# Minibinder edits against a Mameliella sensory box histidine kinase/response regulator

Target, a Mameliella sensory box histidine kinase/response regulator (possibly one domain of it): MESSVHLTDATKILVIEDNGPFLAALADTLEMIGYAVEQLSDPARALNRVASAPGFDILVIDLHLGASLSGTEVAQAARQSAPDLPVIFLTGGQTDGPPPTLASSELVMKTDGPMALRDALDRASAALAD

Starting binder: DVTLEEAEEIFLEHKEAVKKYRKKVKKIKKKKASDEDKKKLKKLFIIVLKLFNAFWNLFSKLEEQEKQQ

Computed backbone of the complex, before any changes:
């Protein structure tokens, strides 16, 4: 419903997360809050999606996308065509890999709770309005 | 400590709450919303957020427990 009424005015988030139930619940809730959400659960398509077309305003991406792909690599690819793209990384535990040192990005631990993500999205949305 | 069944129950409750919220939004859009309608919509919205928070926390604990040896 929400996508048909306010799609052109809503801030659009691309969410890349390979856990289907978590992605679905997150997307439903963000849409109720007022965002337009594009879900991508297949990490193998992540690089092509961010390289091929814009059409989203904020990237929310799992830092670890399976065995061979990091969210940082995908975010760097997205920044090639959208240098100012706000990026929010999600991670489900300790950050074992190198922390992302990407400008205008935030790291949200899933263990910090969903309000941490909500706050990060509020900041990213405010940056877009500049 | 947290079971998959507990997380699945909350996931389904959240999904049902989202359905109720979306149905209420559609009903309101077909006619002018009363103050009572707006109040009920806010209550449904809060329920969805509470269920999502509960699901998120259970899911995060399940991810911490994912080690199966």
């Amino acid at each position: 419903m929400e996508s048909s009424v306010h799609l052109t005015d809503a801030t659009k988030i691309l969410v890349i997360e390979d856990n289907g139930p978590f992605l679905a619940a997150l997307a439903d809730t963000l849409e109720m809050i007022g965002y337009a959400v594009e879900q991508l659960s297949d990490p193998a398509r992540a690089l092509n999606r961010v390289a091929s077309a814009p059409g989203f305003d904020i990237l929310v991406i799992d830092l670890h996308l399976g065995a061979s792909l990091s969210g940082t690599e995908v975010a760097q690819a997205a920044r090639q065509s959208a240098p100012d793209l706000p990026v929010i990384f999600l991670t489900g535990g300790q950050t074992d890999g190198p922390p992302p040192t990407l400008a205008s990005s935030e790291l949200v631990m899933k263990t910090d709770g969903p309000m941490a993500l909500r706050d990060a999205l509020d900041r990213a949305s405010a940056a877009l309005a500049d | 400590d947290v079971t998959l069944e507990e997380a699945e129950e909350i996931f389904l409750e959240h999904k049902e709450a989202v359905k109720k919220y979306r149905k209420k939004v559609k009903k309101i859009k077909k006619k002018k919303a009363s103050d009572e309608d707006k109040k009920k919509l806010k209550k449904l919205f809060i329920i969805v957020l509470k269920l999502f928070n509960a699901f998120w926390n259970l899911f995060s604990k399940l991810e911490e427990q994912e080690k199966q040896q």

All structures and changes in binding described here are computational predictions, not measurements.

## Helix 2 and the face around target P21

The first candidate, L49M/F55L in binder helix 2, ranks lower than the starting design. M49 settles against target T29, which the leucine only grazes. At position 55, phenylalanine covers target P21, F22 and A25, whereas leucine just brushes A25. Losing that nonpolar cover is a plausible cost, though the two edits are not tested separately. The starting design remains the running best.

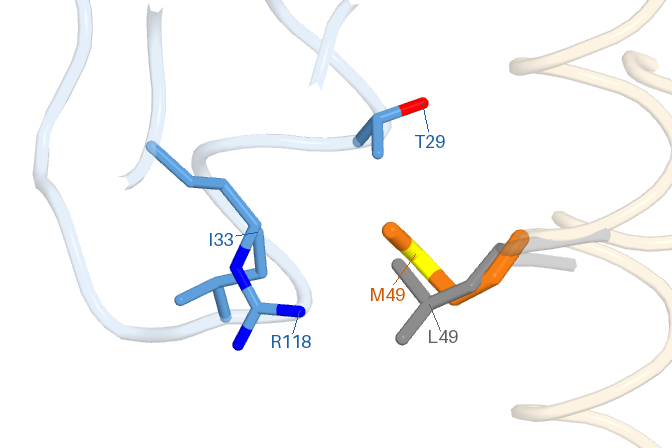
L49M near target T29, I33 and R118, with the old side chain gray, the new one orange and the target's residues blue. Each close-up shows one of several predicted models, with close polar atoms joined by dashes; only those that persist from model to model count as bonds in the text.

N53T/K67R, also in helix 2, ranks higher and becomes the running best. T53 rests on target P114 as the asparagine does. Near the binder's C-terminus, K67 has no lasting contact, while R67 lies against target G92 and hydrogen-bonds to its backbone. Arginine's broad guanidinium group suits an exposed loop backbone, but the gain belongs to the pair.

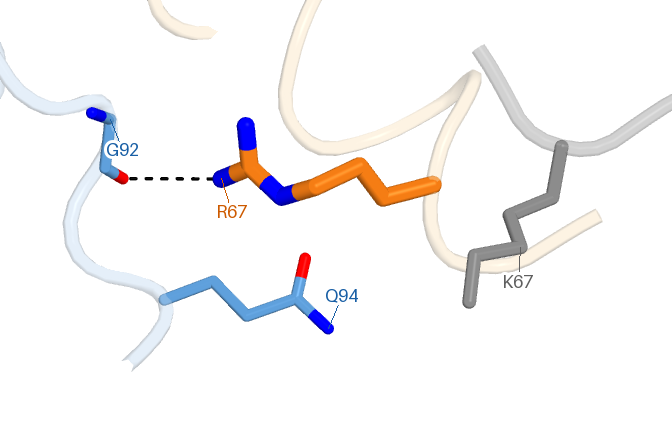
K67R near target G92 and Q94, with the old binder laid onto the new pose.

The calculation strongly disfavors F11I in helix 1. The phenylalanine spans target P21 and A25, and the shorter, branched isoleucine reaches only P21. The distant hydrogen bond from binder R67 to target G92 also disappears. A flat ring seems better able to cover these small side chains, and F11 stays.

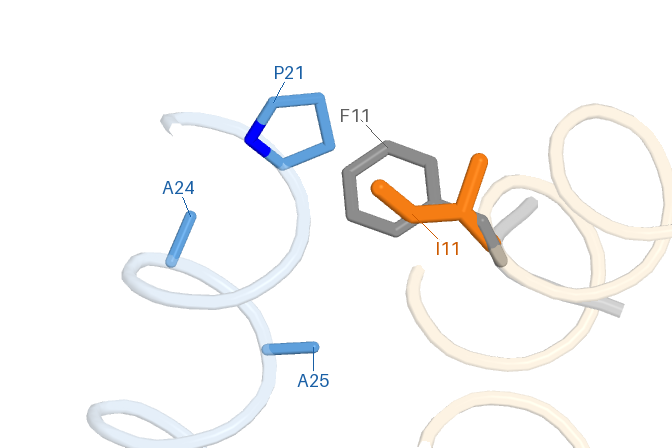
F11I beside target P21, A24 and A25.

## Helix 2 from target I33 to P21

F45Y, early in helix 2, ranks higher than the running best. The tyrosine lies on target M32 and I33 just as the phenylalanine does, and binder L49, one turn along, now packs against both as well. The added hydroxyl may shift the ring enough to tighten this nonpolar cluster. Y45 is carried forward with T53 and R67.

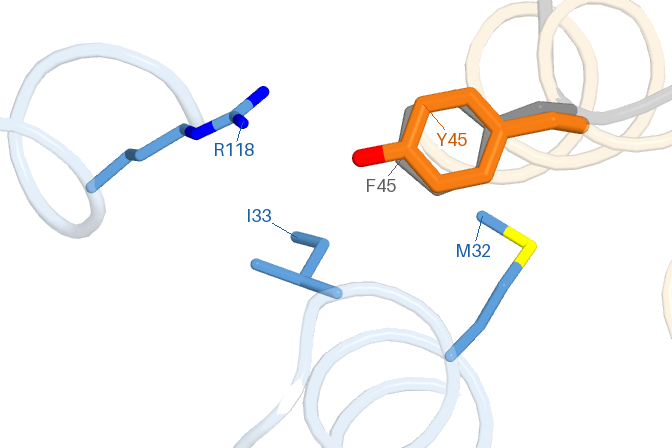
F45Y beside target M32, I33 and R118.

At that neighboring position, L49F ranks lower. Leucine sits firmly on target M32 and I33, while phenylalanine makes only glancing contact with those two, T29 and R118. The larger, rigid ring apparently fits this space less well, so L49 is kept.

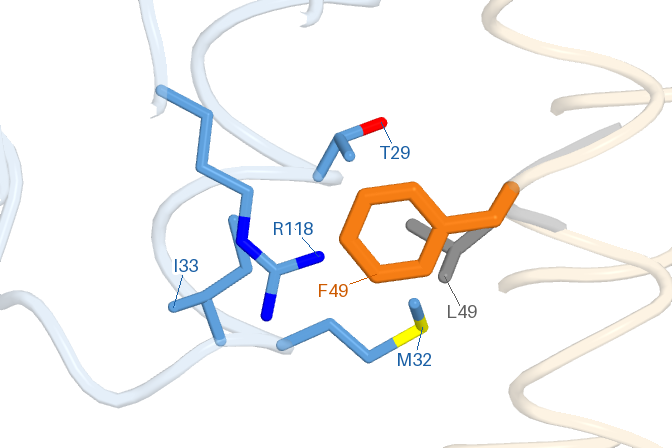
L49F among target T29, M32, I33 and R118.

Y45F/F55H ranks far lower. Reverting position 45 gives up its contact with target I33, and binder L49 comes away from M32 and I33. Histidine at 55 keeps only A25 of the target's P21, F22 and A25, and binder F11 loses A25. Two nonpolar patches thin out at once, and the smaller, more polar imidazole probably adds to the cost of undoing Y45.

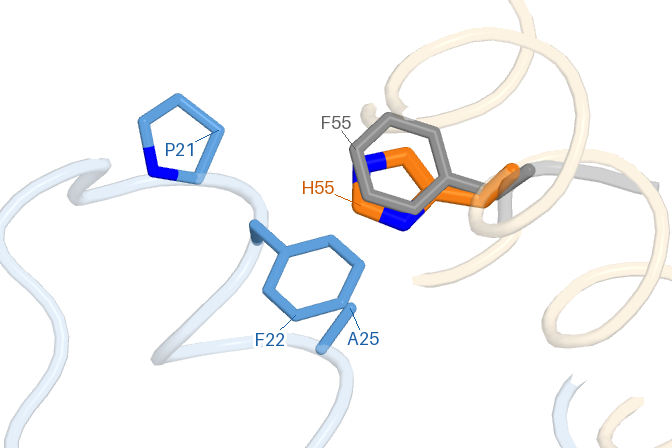
F55H facing target P21, F22 and A25.

F55I alone is also disfavored by the calculation. Isoleucine holds target F22 and A25 but misses P21. Binder F52 picks up target F22 and binder F59 picks up target E17, while L49 loses target I33. Being hydrophobic is evidently not enough at 55, where a broad ring seems necessary to cover all three residues. The running best is unchanged.

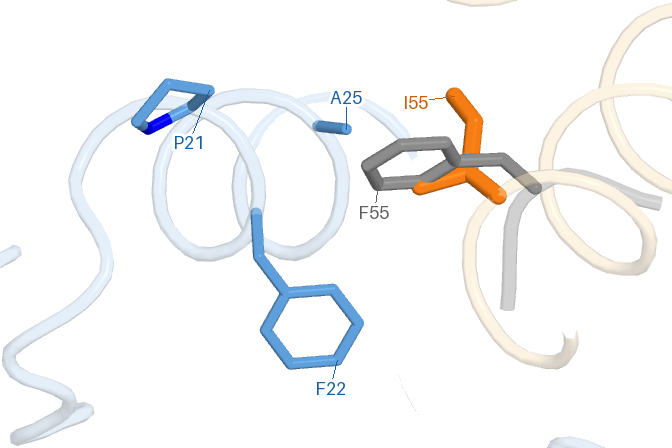
F55I facing target P21, F22 and A25.

## Charged pairs and the middle of helix 2

R22E/E63D ranks far lower. In helix 1, binder R22 forms salt bridges with target D28 and E31; glutamate puts a negative charge by those acids and makes no stable contact. Late in helix 2, binder E63 pairs with target K110, despite lying near the like-charged E17 and D62. Aspartate, one carbon shorter, loses that pairing and only grazes target G92. Either loss could account for the drop.

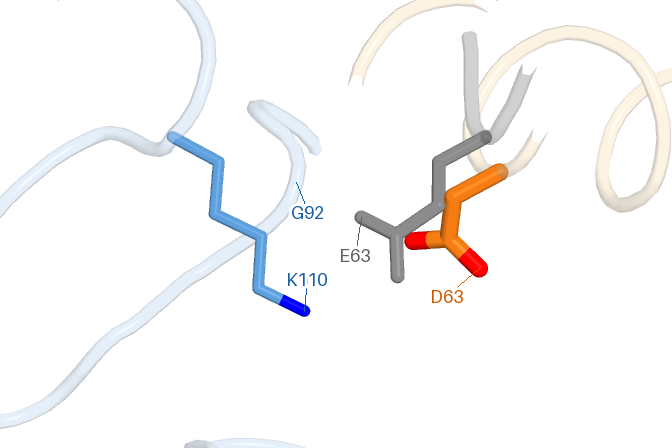
E63D near target G92 and K110.

The calculation strongly disfavors D1H/W56S too. Position 1, at the binder's N-terminus, stays clear of the target with either residue. W56, in the middle of helix 2, packs against target F22, K110, G113, P114 and L117 and hydrogen-bonds to the K110 backbone. Serine retains a bond to that backbone but none of the packing, so the emptied pocket is the likely cause.

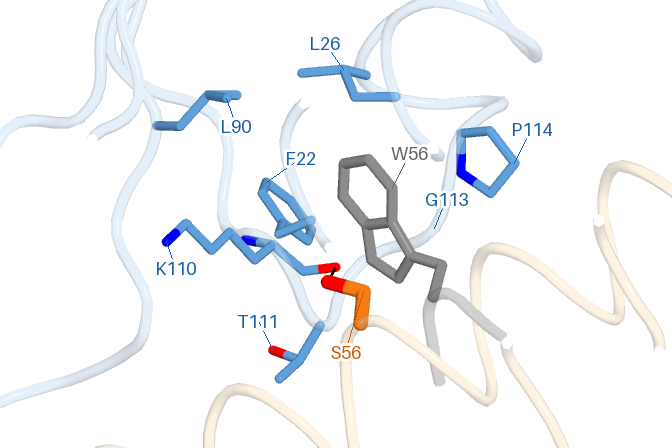
W56S in the site around target F22, L26, K110, G113 and P114.

Y45Q/F52M, both in helix 2, ranks lower. Glutamine keeps target M32 but lets go of I33. F52 lies across target A25, L26, T29 and P114, and methionine holds the first three while trading P114 for F22. A new hydrogen bond from binder S60 to the target K110 backbone does not make up the difference. The flexible chains may fill these surfaces less well than rings, though the share of each edit is unknown.

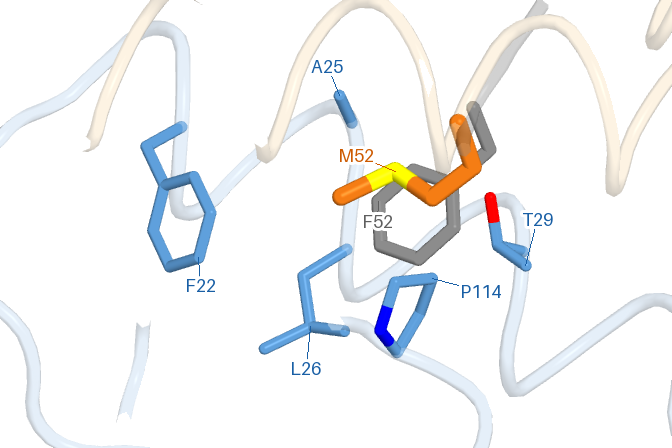
F52M among target F22, A25, L26, T29 and P114.

R22L/E63Q ranks far lower. Binder L22 has no lasting contact in place of the salt bridges to target D28 and E31, and Q63 only skims target E17, N19 and K110. Both replacements are neutral, which suggests that the earlier drop at these positions reflects lost attraction and not simply added repulsion. Binder R22 and E63 both stay.

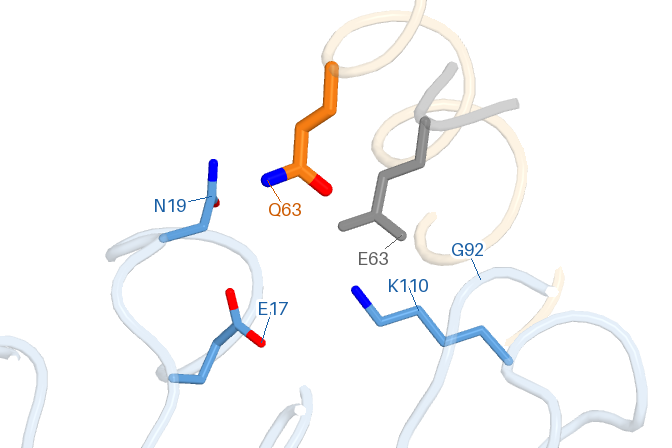
E63Q near target E17, N19, G92 and K110.

W56R on its own is strongly disfavored. The tryptophan fills the pocket between target F22 and the stretch from K110 to L117, but with arginine the calculation finds no reliable pose, so no new contacts can be described. A positive charge is presumably a poor match for a largely nonpolar pocket beside a lysine. Together with the serine candidate, this points to a need for the bulky indole.

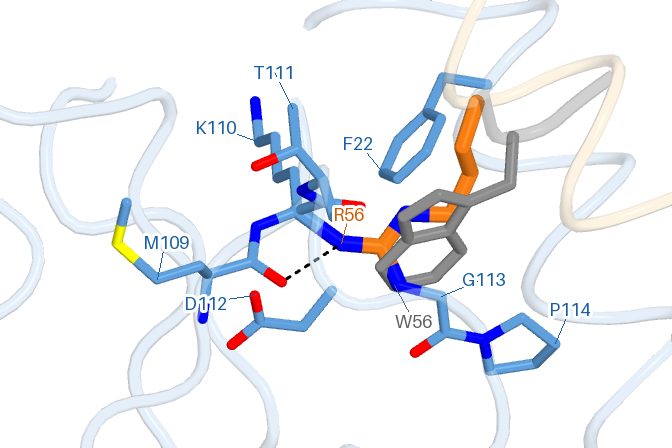
W56R near target F22, K110, T111, G113 and P114.

## Helix 2 between target N19 and I33

F59Q, late in helix 2, ranks about level with the running best and is not adopted. Phenylalanine rests on target N19 and F22; glutamine keeps F22 and hydrogen-bonds to N19. This partly polar site appears to accept a hydrogen bond in exchange for a ring.

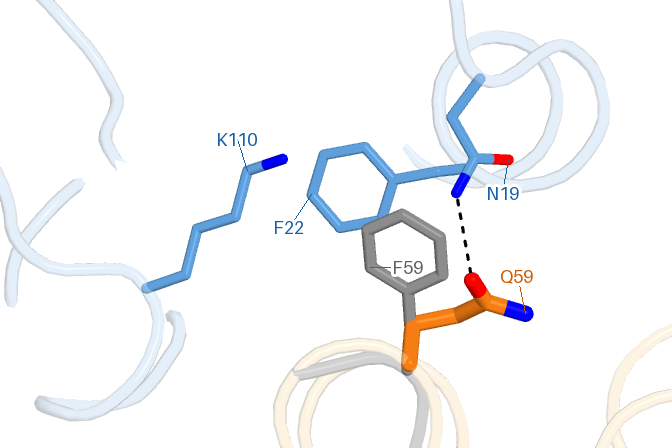
F59Q beside target N19, F22 and K110.

L49A ranks far lower. The leucine's packing on target M32 and I33 is gone, and alanine's methyl group reaches nothing consistently. With phenylalanine also disfavored here, the position seems to need a medium-sized aliphatic chain, long enough to reach yet compact enough to fit.

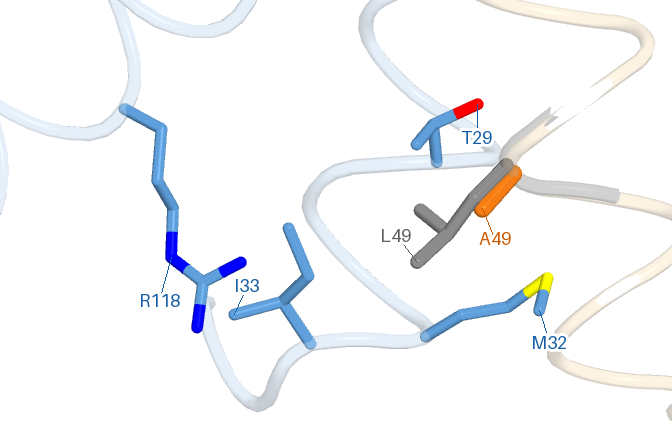
L49A near target T29, M32, I33 and R118.

The calculation favors F55Y/F59H, which becomes the running best. Y55 preserves the ring's cover of target P21, F22 and A25. H59 keeps target N19 and F22 and adds both packing and a hydrogen bond with K110. Imidazole offers a flat face and a polar nitrogen together, a reasonable match for this mixed site, although the improvement cannot be assigned to either edit alone.

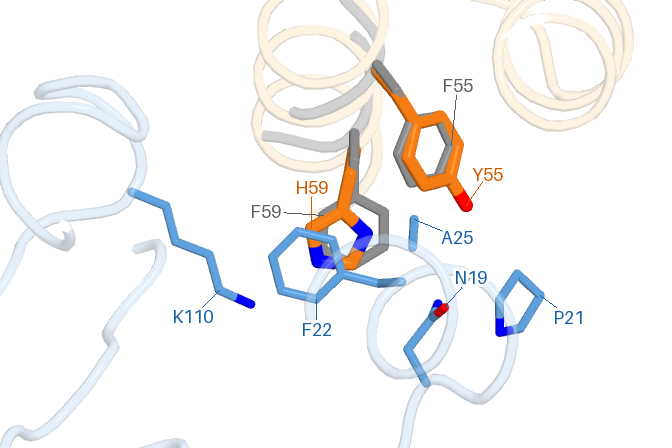
F59H and F55Y against target N19, P21, F22, A25 and K110.

N57K, next to W56 in helix 2, ranks lower. The asparagine lightly touches target G113 and P114, while lysine makes no persistent contact, and binder H59 stops packing on target K110. Extra positive charge near that lysine may be unwelcome, but these small changes explain the result only weakly. N57 is retained.

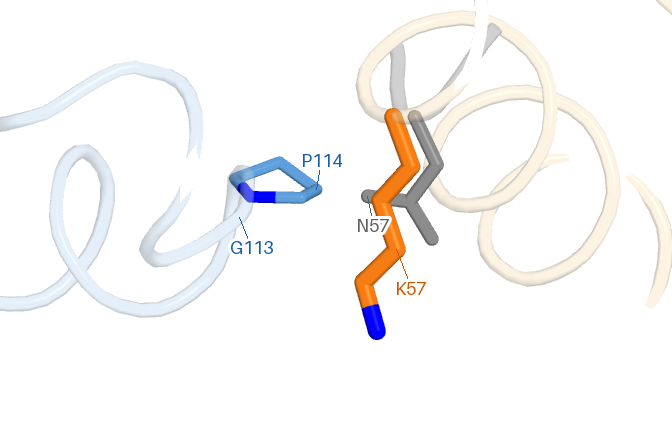
N57K near target G113 and P114.

## The binder's loop and the flanks of the interface

K30A/K31R, at the end of helix 1 and in the loop that follows, leaves the ranking essentially unchanged. Neither position holds a contact with the target before or after, which fits the result, although binder Y45 loses its touch on target I33. The edits are not carried forward.

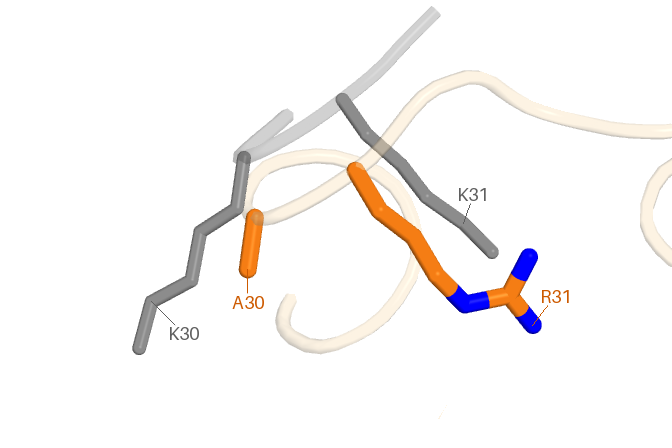
K30A and K31R, with no target residue close enough to be drawn.

Y21W/V48A ranks about the same as the running best, which stands. Binder position 21 in helix 1 and position 48 in helix 2 both pack on target M32, and both still do when one grows and the other shrinks. Binder Y45 loses target I33 and a hydrogen bond it makes to target R118 in the running best. The flexible methionine may accommodate either arrangement, or the edits may offset each other.

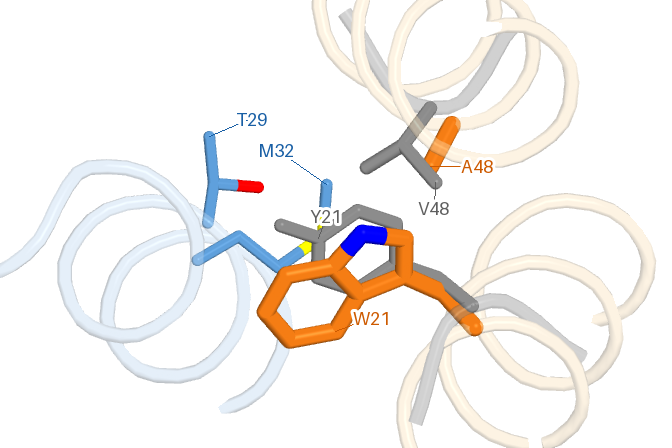
V48A and Y21W near target T29 and M32.

Y21W/S60V also ranks roughly level and is set aside. Binder W21 again takes the tyrosine's place on target M32. In helix 2, valine keeps the serine's contact with target K110 and adds T111, but binder H59 and E63 stop packing against K110. Contact seems to be redistributed around the lysine with no net benefit.

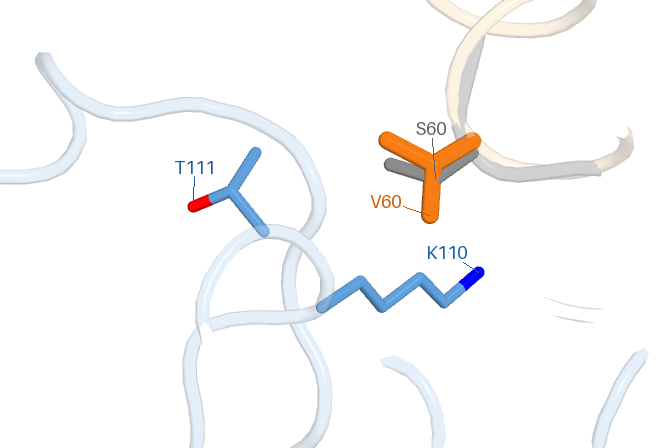
S60V beside target K110 and T111.

## The whole interface

The best design carries F45Y/N53T/F55Y/F59H/K67R. It ranks far higher than the start, and its predicted interface is a confident one.

Final binder: DVTLEEAEEIFLEHKEAVKKYRKKVKKIKKKKASDEDKKKLKKLYIIVLKLFTAYWNLHSKLEEQERQQ

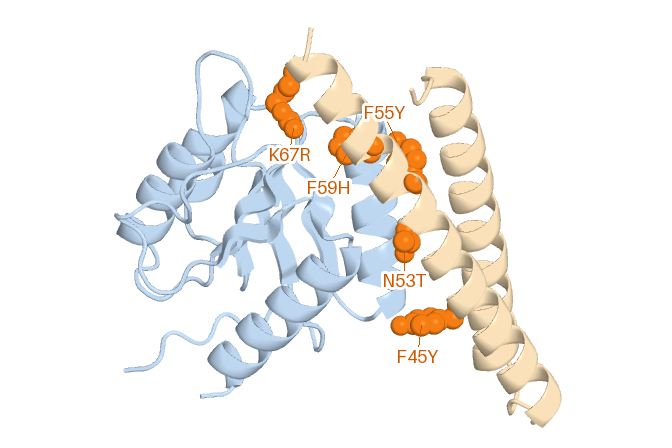
The final complex, with the target pale blue, the binder pale orange and the side chains that differ from the start shown as orange spheres.

The predictions favor a binder that lays broad rings along the target's nonpolar helical face. Binder W56 fills the pocket by target F22, P114 and L117, with F52 alongside on target A25, L26, T29 and P114. Position 55 does best with phenylalanine or tyrosine spanning target P21, F22 and A25, and binder F11 adds cover on P21 and A25. Against target M32 and I33, the favored pair is tyrosine at 45 and leucine at 49.

Around this core, the calculation favors keeping binder R22 opposite target D28 and E31, and binder E63 opposite target K110, though these two are only tested together. Position 59 accepts a polar side chain able to hydrogen-bond with target N19 or K110. Binder T53 and R67 arrive as a favored pair, but the R67 contact with target G92 is not a steady part of the final interface. Binder positions 21, 30, 31, 48 and 60 tolerate the paired edits tried.

The changes to avoid, by these predictions, are a small or charged residue at 56, smaller side chains at 11 or 55, either alanine or a bulky ring at 49, lysine at 57, and edits that break the salt bridges at both 22 and 63.